# Interface swaps in an antibody Fv against an MPN domain-containing protein

Target, an MPN domain-containing protein from Brevibacillus: MTRTVWDEIIRDSLEKRPNETCGLLSGRNGSAQTVWRMENTLKSPVAFAMDPKQIQHVFHEMALRGEHLVGIYHSHPTAPPIPSPEDIAYCRYPEVAYLIVSLASPQPVLGCFRIEGSFARMYPYTVRN

Starting Fv, each chain numbered sequentially: VH: QVQLVQSGAEVKKPGASVKVSCKASGYSVSLLDINWVRQAPGQGLEWIGWIYLKNGDTKYNEKFKGRVTMTRDTSISTAYMELSRLRSDDTAVYYCATGPGIFGGGLNYWGQGTLVTVSS VL: DIQMTQSPSSLSASVGDRVTITCKASQNINYHLAWFQQKPGKAPKALIYSASNLYSGVPSRFSGSGSGTDFTLTISSLQPEDFATYYCQQDRSDPYTFGQGTKLEIK

Structure prediction before any mutation:
Amino acid sequence: MTRTVWDEIIRDSLEKRPNETCGLLSGRNGSAQTVWRMENTLKSPVAFAMDPKQIQHVFHEMALRGEHLVGIYHSHPTAPPIPSPEDIAYCRYPEVAYLIVSLASPQPVLGCFRIEGSFARMYPYTVRN
Amino acid sequence: QVQLVQSGAEVKKPGASVKVSCKASGYSVSLLDINWVRQAPGQGLEWIGWIYLKNGDTKYNEKFKGRVTMTRDTSISTAYMELSRLRSDDTAVYYCATGPGIFGGGLNYWGQGTLVTVSS
Amino acid sequence: DIQMTQSPSSLSASVGDRVTITCKASQNINYHLAWFQQKPGKAPKALIYSASNLYSGVPSRFSGSGSGTDFTLTISSLQPEDFATYYCQQDRSDPYTFGQGTKLEIK
């Protein structure tokens, strides 16, 4: 992912405190290039949900740009950057990256994962200038 | 808008198989989970399983394990549900239904239903 | 499997009435609950996702509440077009089970 994408995810997460932030990432060739900020319809510090119509609209916009879904992100305002058991149980897109921004420490920490069945596996990422 | 159009009604004998199709049209339909839900006459709704159109991954209700197979043809954005070894209690309307499938979001688009009648 | 139990199984009400329908899960499903409306001969129509979020285009007289195991669908002022069967469904864990349904009839 680019520095711009990384910065946007962090900025979105900080702006939405104390609630969980969520969003979608799209790009070409598996590289995240566009951030789609999504509303957390639960407005909760410990859970998130996205409006299904907003998701469909964003999928349409991705296709118009010639981009594909490459990642899903959400924040943990007070928890570590590790997928919860609930995150693991509800994953339907094993081919995308799951990014979790933890705001529990003074500096935000971003973890990146793949969800494989009942397990989350660390997924290396790079930030490019 | 997503639209789901299903194949027509079928009459089958016990022991046969049925294959119902569900054609999706609309934006980015390959990113959809196509769920199959059935409803016996005068009864409630029963989830059978889903198939992810993009890669063909499936999840089946264990109740139907060994009798259900879901497939897709991405070139025509169509999902298929095949139920084998039919019994009279498989008589139902079979629906396909979908939503974006990310962390919930429900089944907000439904096909018109396909009546499958199993009788001797 | 997570069982979903609706109450009542049926009820009669008049136009203008406030109606509540409850749904109880056999296990904690957090907020992963949807509500559907179905009229005879028609496919179900989605009303509510994530326990309390109304789909766009659904009238504001519909509302959902609850979390964990106990959930409620409320129609604040019943209209003639609201006479239908209502289903809850959990979508936390497969199989994604439905409640048995609640038939709402005109009095």

All structures and effects on binding were predicted by computation, not measured.

## Step 1. Heavy-chain Ile102

Valine was tried in place of heavy-chain Ile102, which contacted target Ile55, Phe59, Ile72 and Tyr93. The variant was predicted to associate far less readily than the starting Fv, which remained the working design. No reliable pose emerged; in this setting, the shorter side chain may have underfilled a hydrophobic patch.

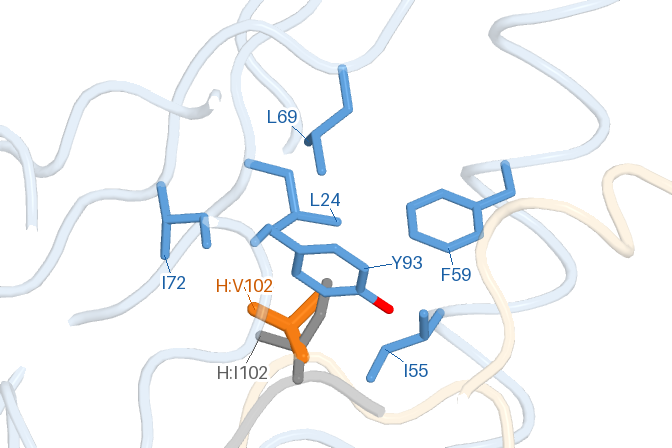
Valine (orange) in place of heavy-chain Ile102 (gray), with target residues including Ile55, Phe59, Ile72 and Tyr93 (blue). Throughout, dashed lines are the polar contacts of just the one model drawn; the description keeps to bonds found in a majority of the models.

## Step 2. Heavy-chain Leu31; light-chain Tyr49, Arg92 and Ser93

Tryptophan went in place of heavy-chain Leu31, which touched target Phe59 and Tyr93. The light chain received leucine in place of Tyr49, which rested on target Asp51 and Pro52; methionine in place of Arg92, which grazed target Glu86 and Tyr90; and tryptophan in place of Ser93, which lacked stable contacts. Predicted binding worsened, and all four were dropped. Without a dependable pose, no single swap could be blamed.

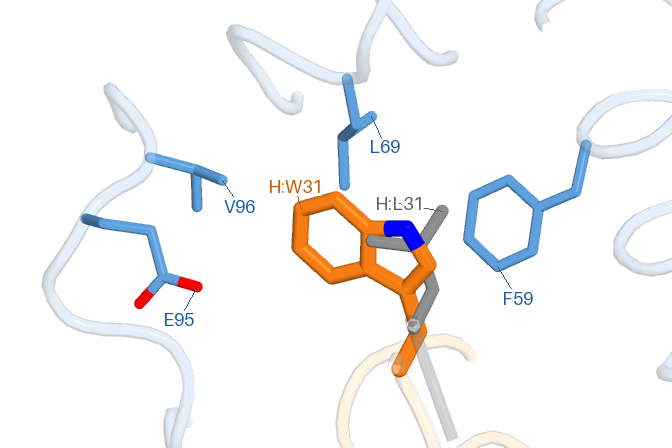
Tryptophan in place of heavy-chain Leu31, with target Phe59, Leu69, Glu95 and Val96.

## Step 3. Heavy-chain Asn108

Histidine went in place of heavy-chain Asn108, which only brushed target Pro52. The Fv was expected to bind more loosely, so asparagine stayed. The pose was uncertain, and that marginal contact did not explain the loss.

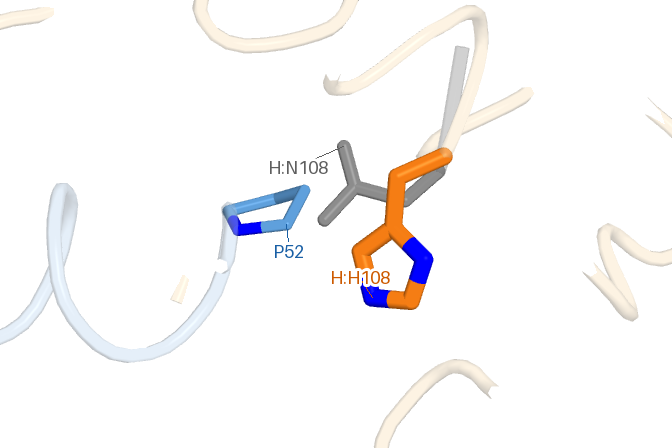
Histidine in place of heavy-chain Asn108, with target Pro52.

## Step 4. Heavy-chain Leu31 and Ile102; light-chain Ser50 and Asp94

The heavy chain received tyrosine in place of Leu31 and valine in place of Ile102, where both originals touched target Phe59 and Tyr93. The light chain received valine in place of Ser50, which grazed target Leu42 and Ala49, and tyrosine in place of Asp94, which lacked stable contacts. Predicted affinity was higher, and all four entered the working design.

Heavy-chain Tyr31 kept leucine's contacts, reached target Leu69 and hydrogen-bonded to its backbone, while heavy-chain Val102 met target Met50 and Tyr93. Light-chain Val50 settled against target Leu42 and Ala49, and light-chain Tyr94 brushed target Arg92. No swap could be credited alone, although the other three apparently offset or removed the penalty from step 1.

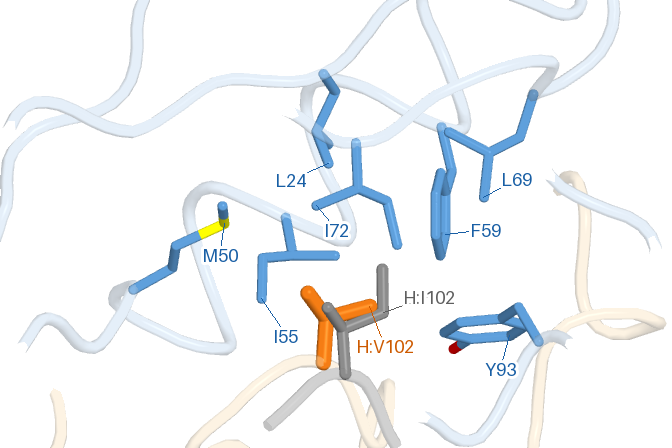
Valine in place of heavy-chain Ile102, with target Met50, Ile55, Phe59 and Tyr93.

## Step 5. Light-chain Tyr49

Valine went in place of light-chain Tyr49, a framework residue lying against target Pro52. This pushed predicted binding sharply downward and was discarded. No reliable pose remained, possibly because valine could not cover the proline as an aromatic ring can.

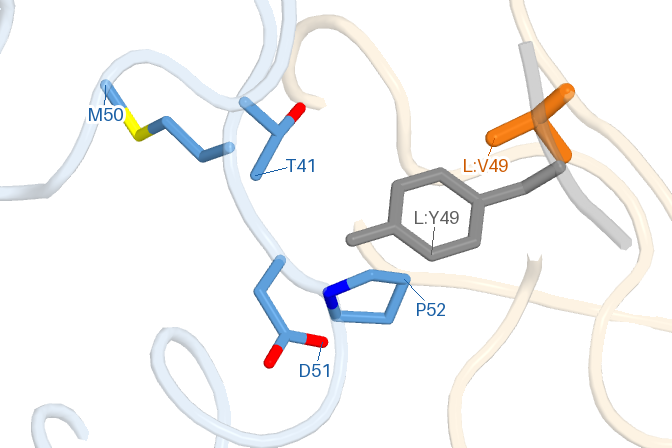
Valine in place of light-chain Tyr49, with target Asp51 and Pro52.

## Step 6. Heavy-chain Tyr31

Isoleucine was tried in place of heavy-chain Tyr31, which engaged target Phe59, Leu69 and Tyr93. The swap weakened modelled binding and was dropped. Isoleucine contacted Phe59 and Tyr93 but lost both the packing and the hydrogen bond at Leu69, probably for lack of reach and a hydroxyl.

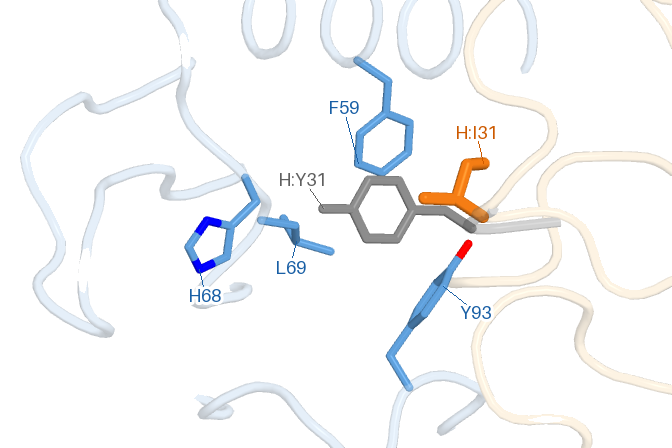
Isoleucine in place of heavy-chain Tyr31, with target Phe59, Leu69 and Tyr93.

## Step 7. Heavy-chain Tyr31

Phenylalanine went in place of heavy-chain Tyr31, whose hydroxyl bonded to the target Leu69 backbone. The variant was predicted to associate less readily, so tyrosine stayed. The ring touched target Phe59, Leu69 and Tyr93, but hydrogen bonds disappeared here and at heavy-chain Ser28 and Tyr52, suggesting that packing alone was insufficient.

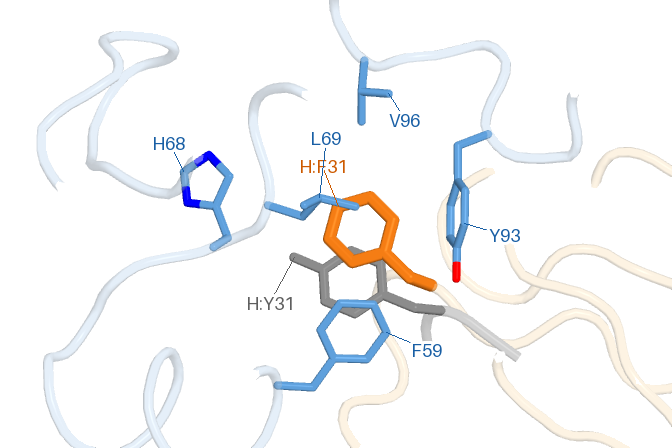
Phenylalanine in place of heavy-chain Tyr31, with target Phe59, Leu69 and Tyr93.

## Step 8. Heavy-chain Ser28

Phenylalanine went in place of heavy-chain Ser28, which touched target Phe59 and hydrogen-bonded to its backbone. Predicted binding roughly held, and serine stayed. The ring lay against target Phe59, Met62 and Ala63, perhaps compensating for the lost bond.

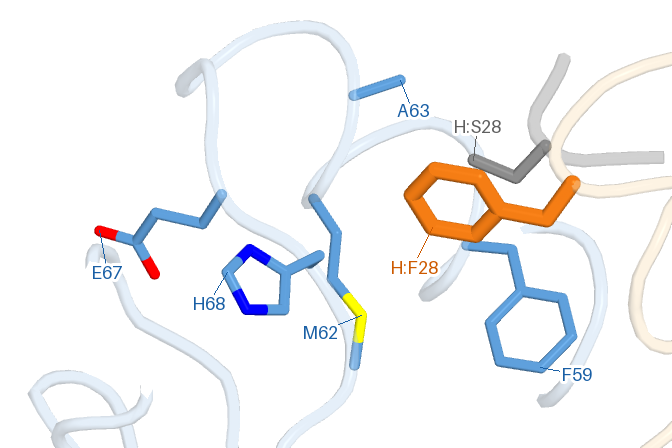
Phenylalanine in place of heavy-chain Ser28, with target Phe59, Met62 and Ala63.

## Step 9. Heavy-chain Tyr31

Serine was tried in place of heavy-chain Tyr31, which spanned target Phe59 and Leu69. The Fv was expected to bind far more loosely, and the swap was dropped. No dependable pose emerged; serine presumably could neither fill the space nor carry its hydroxyl far enough.

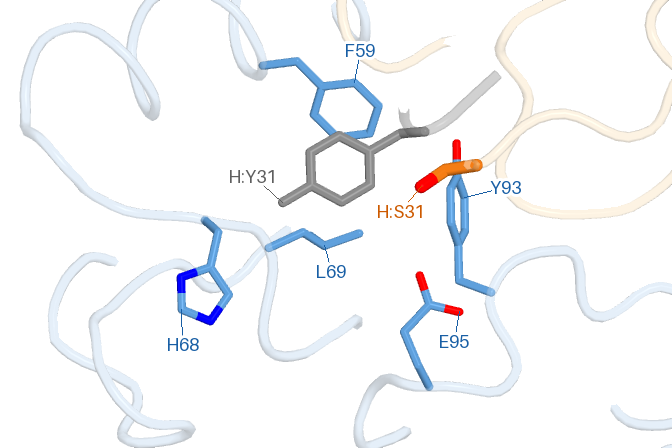
Serine in place of heavy-chain Tyr31, with target Phe59, Leu69 and Tyr93.

## Step 10. Heavy-chain Asp57

Threonine went in place of heavy-chain Asp57, which grazed target Pro94. Computed affinity was similar, and aspartate stayed. Threonine made no lasting contact, suggesting a peripheral position, although heavy-chain Tyr31 lost its backbone hydrogen bond to target Tyr93.

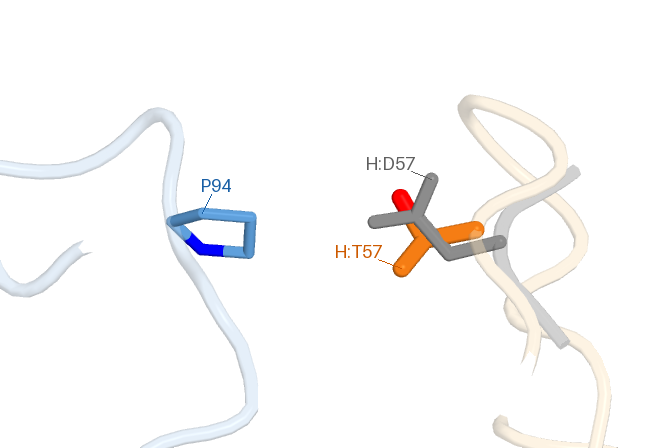
Threonine in place of heavy-chain Asp57, with target Pro94.

## Step 11. Heavy-chain Tyr52 and Phe103; light-chain His32 and Tyr96

The heavy chain received valine in place of Tyr52, which contacted target Tyr93 and Glu95, and leucine in place of Phe103, which contacted target Phe48 and Tyr90. The light chain received leucine in place of His32, hydrogen-bonded to target Glu86 and Tyr90, and phenylalanine in place of Tyr96, hydrogen-bonded to target Arg92. Together they drove predicted binding steeply downward and were discarded. The pose was unresolved; removing three rings and several hydrogen-bonding groups probably contributed, in unknown shares.

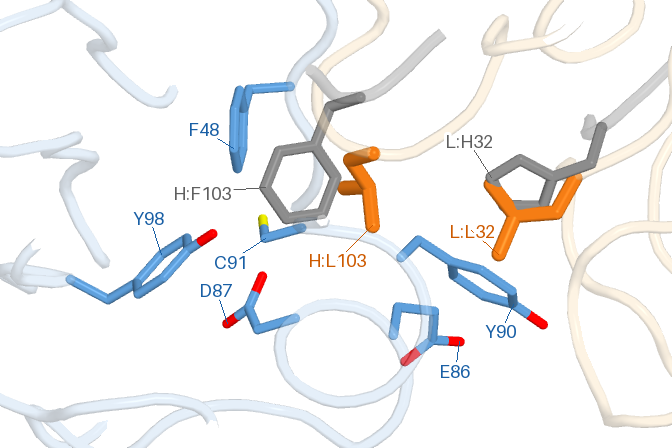
Leucines in place of heavy-chain Phe103 and light-chain His32, with target Phe48, Glu86 and Tyr90.

## Step 12. Heavy-chain Phe103

Tyrosine went in place of heavy-chain Phe103, which rested on target Phe48 and Tyr90. The swap left modelled binding essentially unchanged and was not kept. Tyrosine preserved that packing, touched target Asp87 and hydrogen-bonded to its backbone, and formed a backbone-to-backbone bond with target Met50. These uncharged additions apparently offered little.

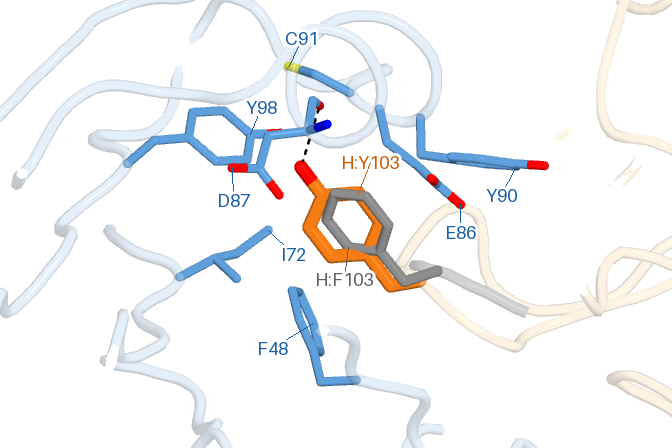
Tyrosine in place of heavy-chain Phe103, with target Phe48, Asp87 and Tyr90.

## Step 13. Heavy-chain Tyr52

Arginine went in place of heavy-chain Tyr52, which touched target Tyr93 and hydrogen-bonded to target Glu95. The variant was predicted to associate about as readily, so tyrosine stayed. Arginine kept the Tyr93 contact and exchanged Glu95 for a hydrogen bond to the target Arg92 backbone, seemingly an even trade.

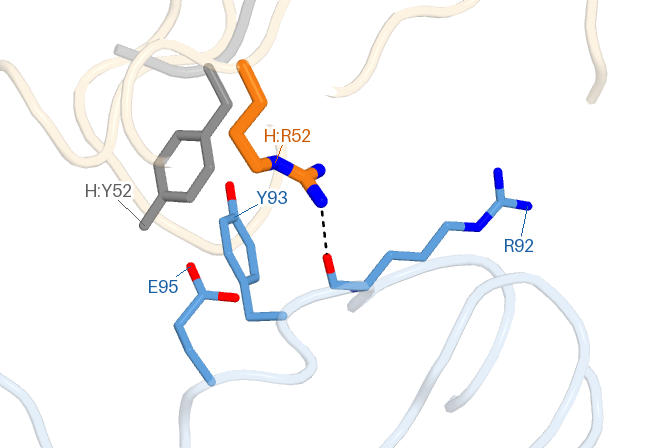
Arginine in place of heavy-chain Tyr52, with target Arg92, Tyr93 and Glu95.

## Step 14. Heavy-chain Ser28

Tyrosine was tried in place of heavy-chain Ser28, a hydrogen-bond partner of target Phe59. Computed binding roughly held, and serine stayed. Tyrosine contacted target Phe59, Met62, Ala63 and His68 and bonded to the Ala63 and Glu67 backbones. Losses elsewhere, including a salt bridge from light-chain Arg92 to target Glu86, may have cancelled these gains.

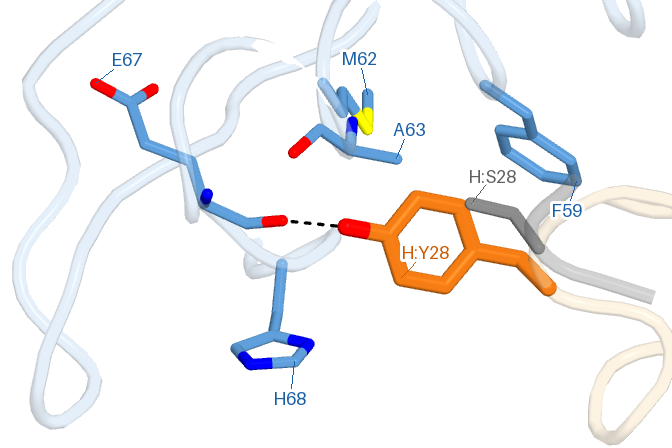
Tyrosine in place of heavy-chain Ser28, with target Phe59, Ala63, Glu67 and His68.

## Step 15. Heavy-chain Tyr31

Glycine went in place of heavy-chain Tyr31, which lay against target Phe59 and Leu69. The Fv was expected to bind much more loosely, so tyrosine stayed. As with serine, no reliable pose emerged, consistent with a need for bulk here.

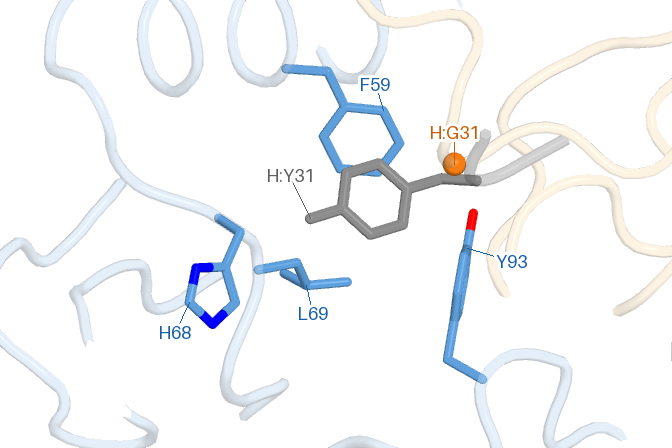
Glycine in place of heavy-chain Tyr31, with target Phe59, Leu69 and Tyr93.

## Step 16. Heavy-chain Phe103

Arginine was tried in place of heavy-chain Phe103, which contacted target Phe48 and Tyr90. Predicted affinity was higher, and the swap joined the working design. Arginine kept both contacts, made a backbone-to-backbone bond with target Met50, and formed salt bridges with target Glu86 and Asp87. Because tyrosine had supplied similar packing and the Met50 bond without benefit, the positive charge was the likely advantage.

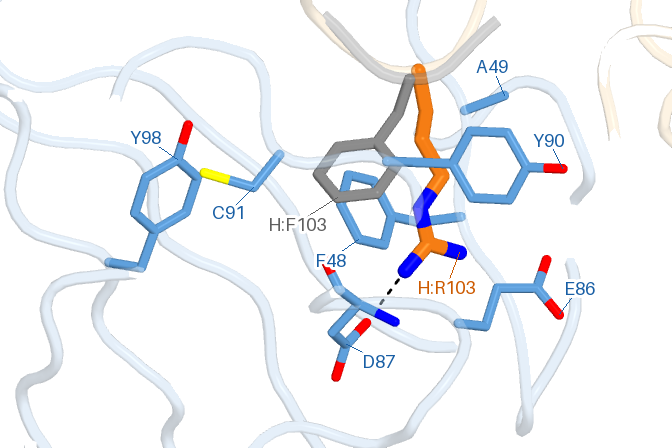
Arginine in place of heavy-chain Phe103, with target Phe48, Glu86, Asp87 and Tyr90.

## Step 17. Heavy-chain Tyr52

Arginine was tried again in place of heavy-chain Tyr52, which still contacted target Tyr93 and Glu95. It pushed predicted binding upward and was kept. Arginine lay against target Arg92 and Pro94, and the backbones of heavy-chain Gly99 and Gly101 gained hydrogen bonds to target Arg92. These may have outweighed losses that included the salt bridge from heavy-chain Lys54 to target Glu95. Since the swap was neutral in step 13, its benefit apparently depended on heavy-chain Arg103.

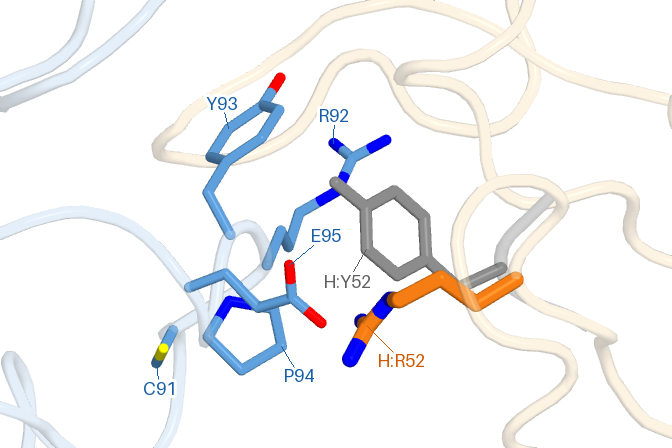
Arginine in place of heavy-chain Tyr52, with target Arg92, Tyr93, Pro94 and Glu95.

## Final design and target preferences

Step 17 gave the best design, predicted to bind far better than the start. It carried heavy-chain Tyr31, Arg52, Val102 and Arg103, and light-chain Val50 and Tyr94.

Final Fv: VH: QVQLVQSGAEVKKPGASVKVSCKASGYSVSYLDINWVRQAPGQGLEWIGWIRLKNGDTKYNEKFKGRVTMTRDTSISTAYMELSRLRSDDTAVYYCATGPGVRGGGLNYWGQGTLVTVSS VL: DIQMTQSPSSLSASVGDRVTITCKASQNINYHLAWFQQKPGKAPKALIYVASNLYSGVPSRFSGSGSGTDFTLTISSLQPEDFATYYCQQDRSYPYTFGQGTKLEIK

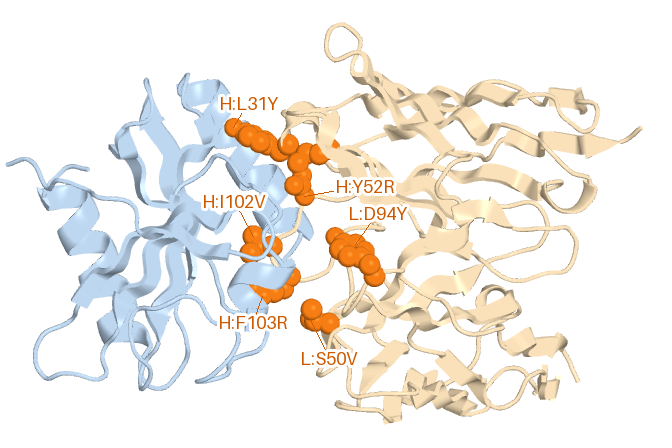
The final complex, with the target pale blue, the binder pale orange and side chains differing from the start as orange spheres.

The predictions favored side chains that combined packing with a well-placed polar group. Heavy-chain position 31 preferred tyrosine, covering target Phe59 and bonding to the Leu69 backbone. Heavy-chain position 103 preferred arginine, lying against target Phe48 and Tyr90 while pairing with Glu86 and Asp87. Alongside it, arginine was also favored at heavy-chain position 52, beside target Arg92, which was held by heavy-chain Asp33 and the CDR-H3 backbone. Light-chain position 49 preferred an aromatic ring against target Pro52. Light-chain Val50 and His32 supplied hydrophobic packing and hydrogen bonds, respectively, though neither was tested alone.

The predictions disfavored small or hydroxyl-free residues at heavy-chain position 31, valine at light-chain position 49, histidine at heavy-chain position 108, shortening heavy-chain Ile102 by itself, and stripping several aromatic and polar contacts at once. Larger rings at heavy-chain position 28 added contacts without improving predicted binding.